# Mutating a minibinder against a zinc D-Ala-D-Ala carboxypeptidase

An N-terminal methionine, long, flexible and hydrophobic, marked one end of this site on a zinc D-Ala-D-Ala carboxypeptidase from Bacillota. From there the site ran across a pair of strands to a phenylalanine on a helix.

Target: MLCVKLAKEGQKLSEHFQAKEFACSCCGMVLVHPELLRKLEALRNVVGAPVYITSGYRCPDHNRACGGVENSYHTFGMAADIYSDEKNVNELAEIAENVGFDGIGIYPGQGFVHVDVRGYQDRWEG

Starting binder, 78 residues: RSREEKKRVIREMVEEMLEEDSALEALMILIKRRPEPIYVIIRELLRRRGYDPDEFISFEEFVEIFKEVLEDIERELQ

This is the structural model for those sequences.
Amino acid sequence: MLCVKLAKEGQKLSEHFQAKEFACSCCGMVLVHPELLRKLEALRNVVGAPVYITSGYRCPDHNRACGGVENSYHTFGMAADIYSDEKNVNELAEIAENVGFDGIGIYPGQGFVHVDVRGYQDRWEG
Amino acid sequence: RSREEKKRVIREMVEEMLEEDSALEALMILIKRRPEPIYVIIRELLRRRGYDPDEFISFEEFVEIFKEVLEDIERELQ
Repeated sequence: MLCVKLAKEGQKLSEHFQAKEFACSCCGMVLVHPELLRKLEALRNVVGAPVYITSGYRCPDHNRACGGVENSYHTFGMAADIYSDEKNVNELAEIAENVGFDGIGIYPGQGFVHVDVRGYQDRWEG
Repeated sequence: RSREEKKRVIREMVEEMLEEDSALEALMILIKRRPEPIYVIIRELLRRRGYDPDEFISFEEFVEIFKEVLEDIERELQ
């Protein structure tokens, strides 16, 4: 079920992830699709160390301000940009592939991987 | 399907969202600002119940009914 809430300090969504980590920096709203969270937990368990979210939910205004494409999966709570201190972007993307993320984009210059649950496979490098 | 039946089904889905940690005030904000993410989930839930979402409810009718359900629940809690 889609999780829709306003982020509060310390509120957990799952074993390793708090609501604040997915909050839009512009409005503080948290929108998290259950498949995104489930697969992020699976990925976190394979990594075996913290997985950091640089961008989770983006409201339409924030998405526009960031230069995101209209109707980005971030605006649906279906995407996250992630990195790990223990895995480089190529290693992290391979783990994302193995846990079943649908969209996977590698951004080596910025040091993160985009993962999402769009319902069909898409692979790219940014 | 009658509007009353559509509203009953939608209300059941809203009640599930609230039981699973969604917040009423956040849903009320989101349905006004950008209902599309909610509609994606509603369509998934309709399909799981054996409905064809395109036959069951239009996007515009969904927005109207979803708002009504949230307003009804808000009043019941006061």

Nothing here was measured: both the structures and the effects on binding came from a prediction model.

At the start, binder helix 1 rested on target M1, and the following loop hydrogen-bonded to target L2, V4 and K5. Helix 2 covered target V4, M29 and L31, while helix 3 stretched from target F76 back to M1. Each step was compared with the parent, meaning the best design up to that point.

## Step 1: A26→T

Binder A26, in helix 2, sat against target V4 and K5. With threonine there, predicted affinity fell, and the mutation was dropped. The variant could not be placed reliably, but a branched side chain may have been too bulky so close to the strand.

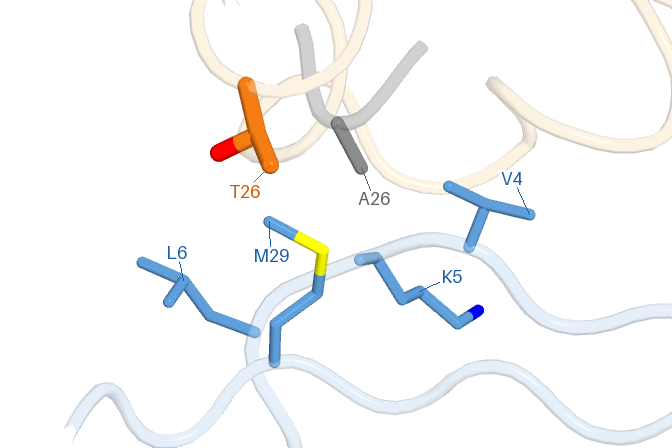
Binder A26→T beside target V4, K5, L6 and M29, with the old side chain gray, the new one orange and the target blue. These views use one predicted model apiece and draw its polar contacts as dashes; the text goes by what most predictions agree on, which may be fewer bonds.

## Step 2: L27→K and E44→G

Binder L27, in helix 2, touched target V4, while E44, in helix 3, only grazed target H33. The pair was predicted to impair binding and was discarded. No dependable complex emerged. Either a charge beside valine or a helix-loosening glycine could have been responsible.

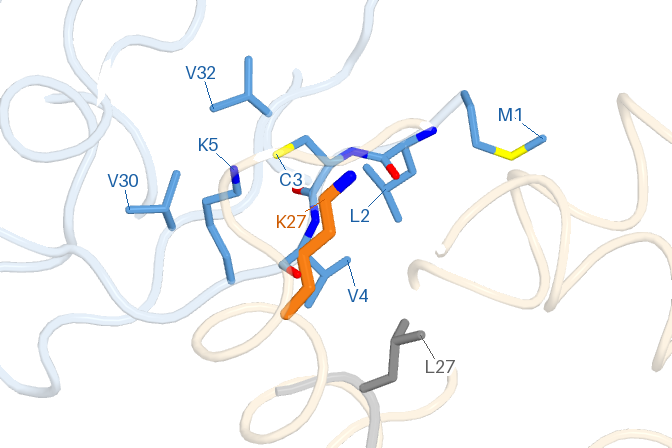
Binder L27→K, overlaid on the parent's pose, near target L2, C3 and V4.

## Step 3: A26→L and R34→E

Binder A26 faced target V4 and K5. Loop residue R34 lay across target P60 and F76 and hydrogen-bonded to N71 and T75. Predicted affinity decreased, so the parent stayed. The binding geometry became uncertain, perhaps through crowding by leucine or the loss of arginine's hydrogen-bond donors.

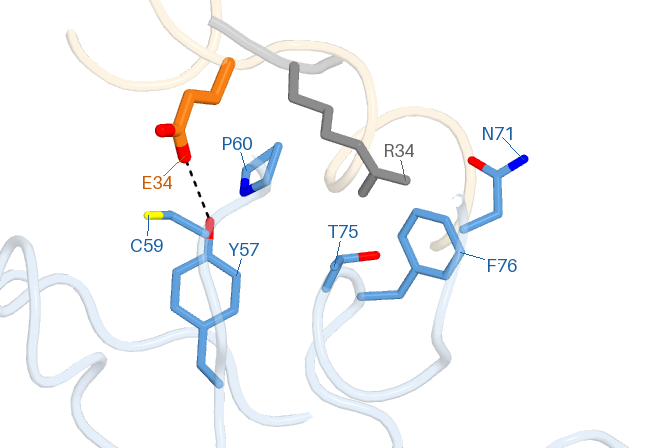
Binder R34→E among target P60, N71, T75 and F76.

## Step 4: D21→L and I41→V

The backbone of binder loop residue D21 bonded to target K5, and I41, in helix 3, leaned on target L2 and H33. These mutations were predicted to diminish binding, and neither was kept. With no trustworthy complex, the contacts offered no explanation.

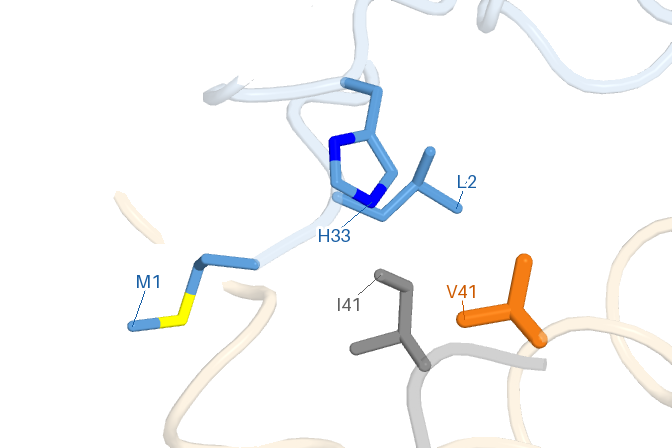
Binder I41→V next to target M1, L2 and H33.

## Step 5: R34→T and P37→F

Binder R34 reached target P60, N71, T75 and F76, while P37, early in helix 3, nestled against target L31 and F76. Predicted affinity fell, leaving the parent in place. The model settled on no clear arrangement. Threonine may have been too short, or phenylalanine too large for proline's space.

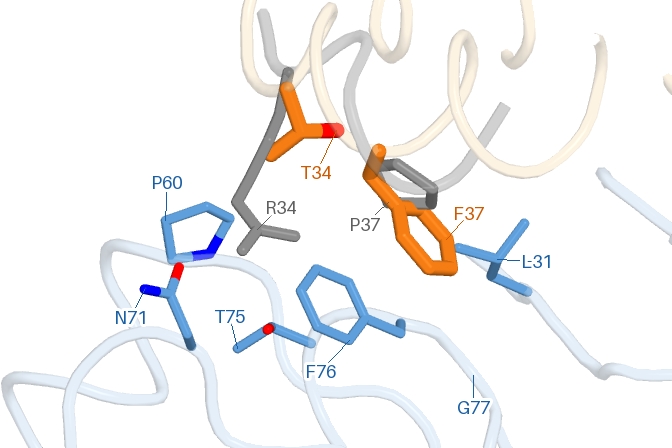
Binder R34→T and P37→F near target L31, P60, T75 and F76.

## Step 6: L45→E

In helix 3, binder L45 touched target M1. Predicted affinity rose sharply, and this variant became the parent.

E45 still lay against target M1. Helix 1 also engaged more closely: binder M13 met target M1, binder M17 met target L2, and binder E20 traded its packing for a hydrogen bond to the M1 backbone. Glutamate can offer methylene groups to methionine while its charge may complement the nearby amino terminus, although no salt bridge was seen.

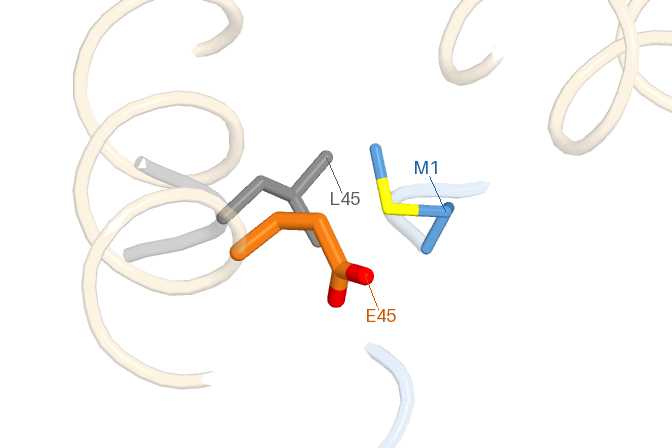
Binder L45→E beside target M1.

## Step 7: R34→E

Binder R34 still covered target P60 and F76 and bonded to N71 and T75. On its own, the charge reversal was predicted to impair binding severely, and it was rejected. No reliable placement remained. Glutamate cannot donate hydrogen bonds as arginine does, which may have mattered, though the contacts left the cause open.

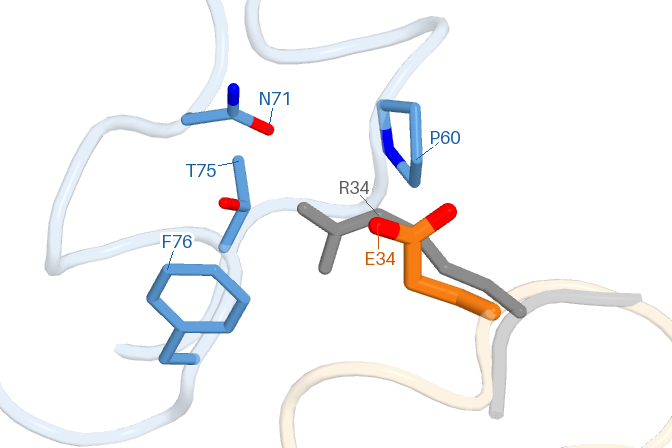
Binder R34→E facing target P60, N71, T75 and F76.

## Step 8: A23→F

Binder loop residue A23 paired backbone to backbone with target V4 and touched K5. Predicted affinity fell steeply, so alanine stayed. The complex was poorly defined, plausibly because the ring kept the loop from approaching the strand.

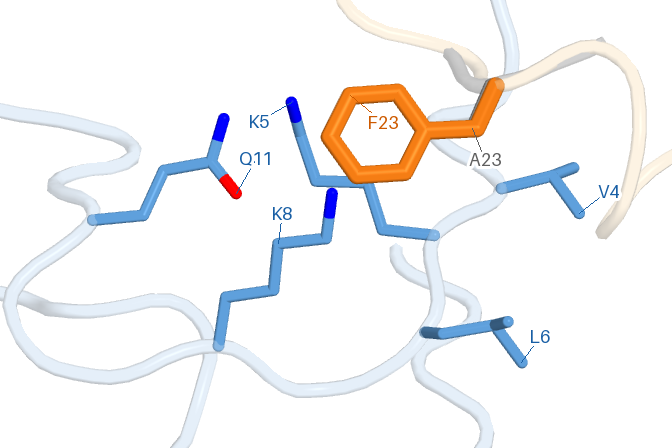
Binder A23→F near target V4, K5, L6 and K8.

## Step 9: A26→W and L30→W

On helix 2, binder A26 contacted target V4 and K5, and L30 contacted target V4 and L31. The two tryptophans were predicted to diminish binding greatly and were dropped. The binder had no convincing position, suggesting that this face could not take so much bulk at once.

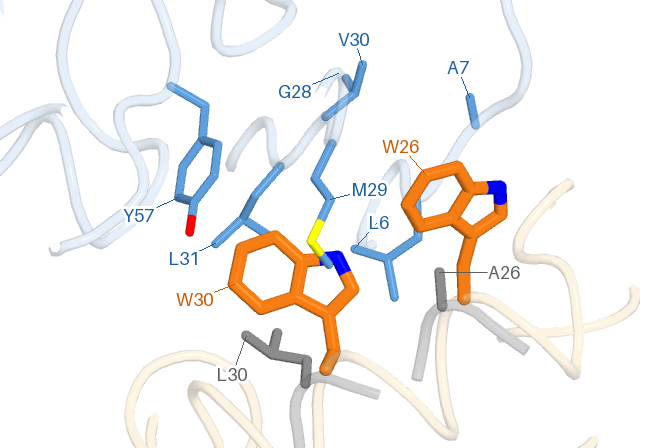
Binder A26→W and L30→W near target L6, M29, L31 and Y57.

## Step 10: S22→D and E36→I

Binder loop residue S22 hydrogen-bonded to the backbone of target L2 and V4, while E36, in helix 3, rested on target F76. A large decrease in predicted affinity ruled the pair out. No reliable structure resulted. Losing serine's hydroxyl was a plausible cause, but isoleucine may have contributed.

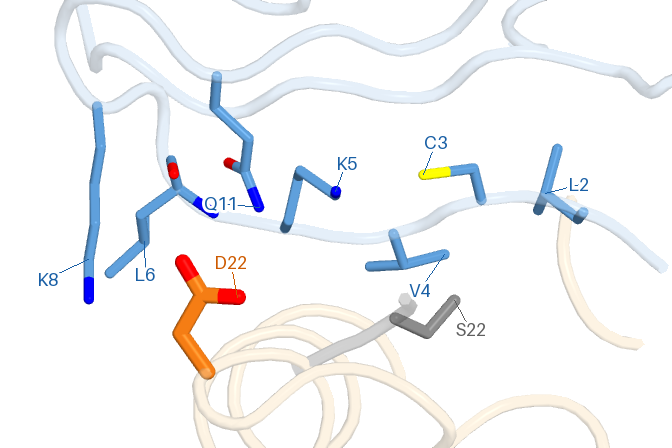
Binder S22→D, superimposed on the parent's pose, beside target L2, C3, V4 and K5.

## Step 11: I41→L

In this parent, binder I41 touched target M1, L2, H33 and P34. Leucine was predicted to impair binding strongly and was not kept. L41 held the same partners except target P34. Its different branching may have fitted poorly, but that small contact change hardly explained so large an effect.

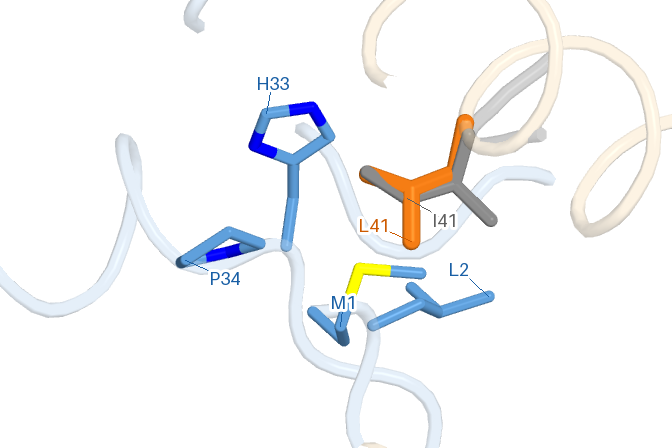
Binder I41→L among target M1, L2, H33 and P34.

## Step 12: D21→G and A23→D

Both binder loop residues used their backbones, D21 to bond to target K5 and A23 to target V4. A23 also touched that lysine. Predicted affinity increased, and both mutations entered the parent.

Those contacts survived, and D23 added a salt bridge to target K5 and a hydrogen bond to the target L6 backbone. These were a likely source of the gain, though glycine may also have eased the turn, and neither mutation was tried alone.

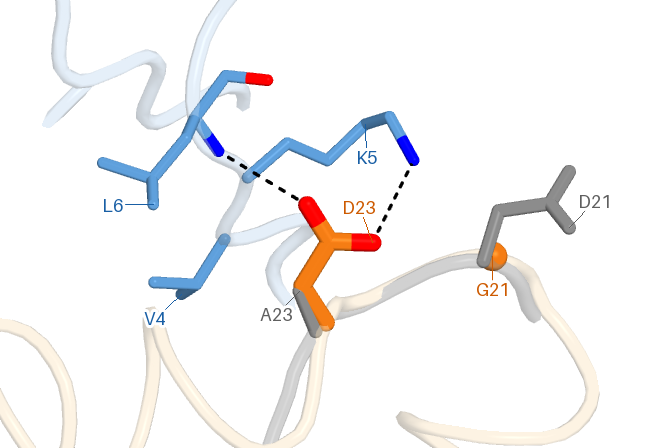
Binder D21→G and A23→D along target V4, K5 and L6.

## Step 13: S22→M

Binder S22 bridged the backbone of target L2 and V4. With methionine, predicted affinity fell a long way, so serine remained. M22 lay against target M1, L2 and C3 without those hydrogen bonds. Binder M13 and E16 also lost target M1, and M17 lost target L2. A small hydroxyl apparently anchored the loop in a way that hydrophobic bulk could not.

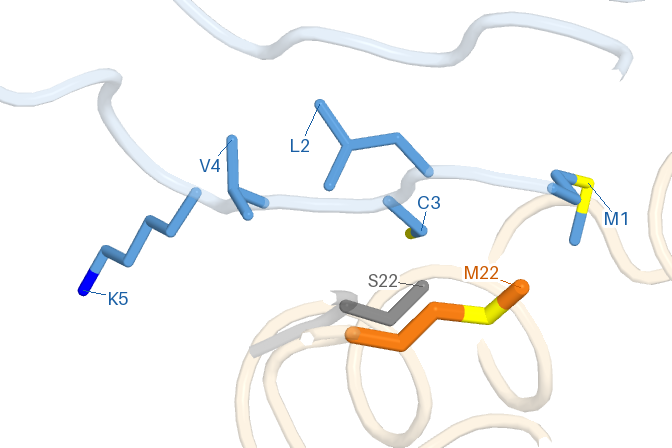
Binder S22→M beside target M1, L2, C3 and V4.

## Step 14: E20→I and L30→W

Binder E20, in helix 1, bonded to the target M1 backbone, and L30 covered target V4 and L31. Together the mutations were predicted to diminish binding sharply, and both were discarded.

I20 scarcely reached target M1 and L2, while W30 left target V4 and contacted C3, M29, L31 and Y57. Binder M13 and E16 came off target M1, and S22 lost its bond to target V4. Tryptophan may have shifted the binder, but losing the E20 bond could also have loosened that end.

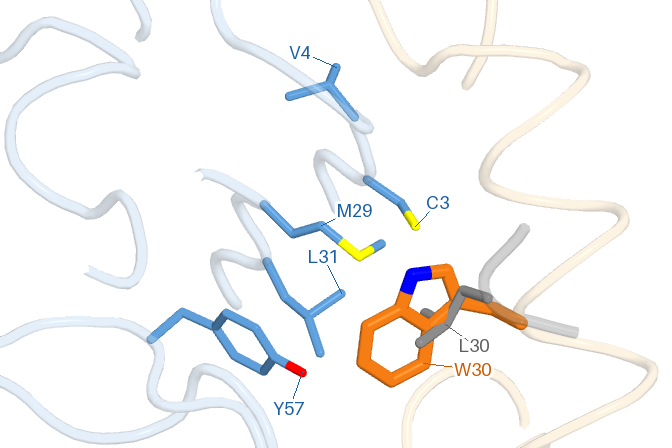
Binder L30→W among target C3, V4, M29, L31 and Y57.

## Step 15: L27→M and R34→D

Binder L27 touched target V4, and R34 engaged target P60, N71, T75 and F76. Predicted affinity was essentially unchanged, and the parent was retained.

M27 kept the contact with target V4. D34 touched only target P60, and binder I41 lost target P34. Arginine's hydrogen bonds thus seemed dispensable here, unless methionine compensated. The contacts did not explain why aspartate was tolerated when glutamate, in an earlier parent, was not.

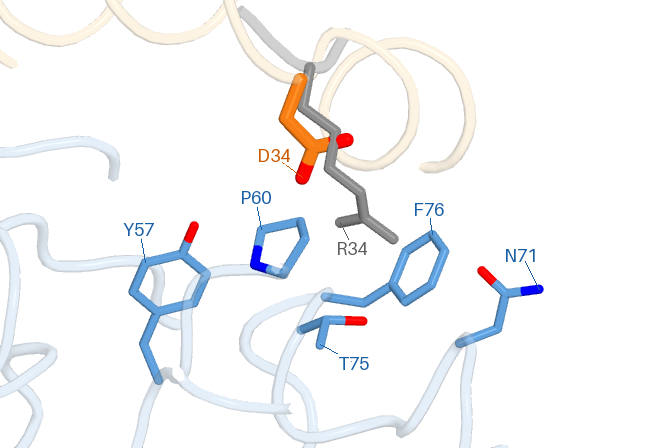
Binder R34→D near target Y57, P60, N71, T75 and F76.

## Step 16: R34→Q and I41→S

Binder R34 bonded to target N71 and T75 beside P60 and F76, while I41 lay among target M1, L2, H33 and P34. The pair was predicted to improve binding and was carried forward.

Q34 kept target P60 and the bond to the T75 backbone, and gained a bond to Y57. S41 touched only target L2, but now hydrogen-bonded to its backbone. Well-placed polar groups may have outweighed the lost packing, though the credit could not be divided between them.

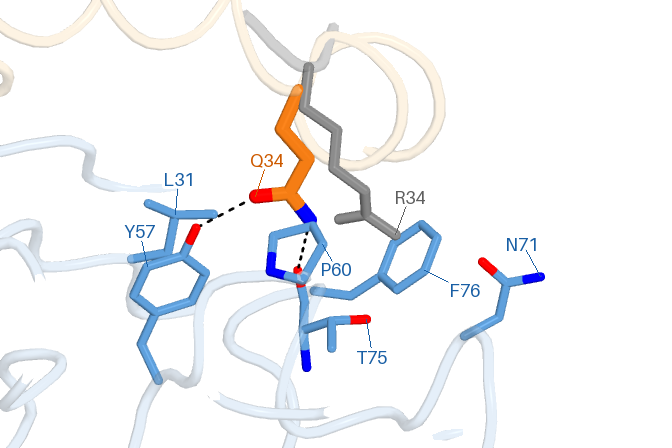
Binder R34→Q among target Y57, P60, N71, T75 and F76.

## Step 17: E36→Q

Binder E36 rested on target F76. Predicted affinity held about steady, so glutamate stayed. Q36 made the same contact, suggesting that the side chain's shape mattered more to the ring than its charge.

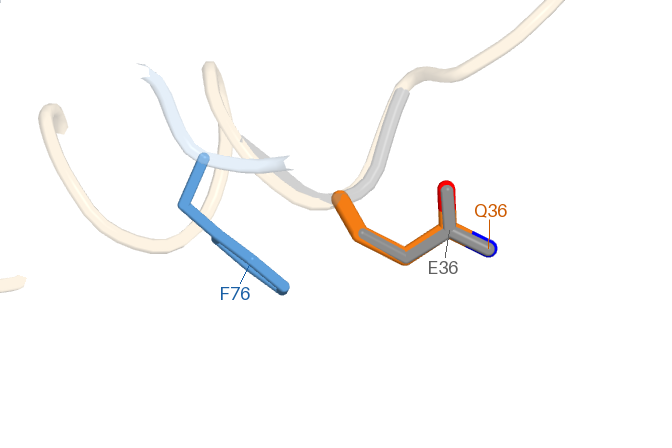
Binder E36→Q against target F76.

## What this target wants from a binder

The best design came from step 16 and carried D21→G, A23→D, R34→Q, I41→S and L45→E. Its complex was modelled confidently, and its predicted affinity was far above that of the start.

Final binder: RSREEKKRVIREMVEEMLEEGSDLEALMILIKRQPEPIYVSIREELRRRGYDPDEFISFEEFVEIFKEVLEDIERELQ

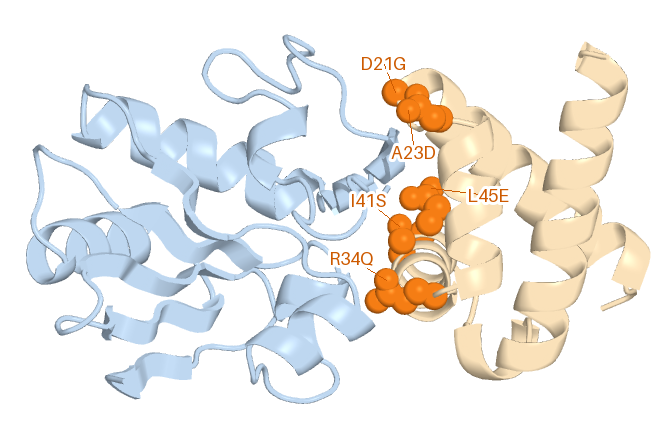
The final complex, with the target pale blue, the binder pale orange and the side chains that differ from the start as orange spheres.

Around target M1, the predictions favored a cradle of binder M13, E16, M17, E20 and E45, with glutamate much preferred to leucine at 45. Along target L2 to L6, they favored a close-fitting binder loop with serine at 22 and the G21 and D23 pair, whose aspartate met target K5. Large hydrophobic residues at binder 22 or 23 fared badly.

Over target V4, M29 and L31, the favored binder surface was a small A26 surrounded by aliphatic L27, I29 and L30. Every variant that enlarged 26 or 30 lost predicted affinity, although only A26→T was tried alone.

Binder E36, P37 and V40 covered target F76, with no evident need for charge at 36. Finally, the predictions favored binder Q34 and S41 together, each hydrogen-bonding to target backbone, and argued against glutamate at 34 or leucine at 41.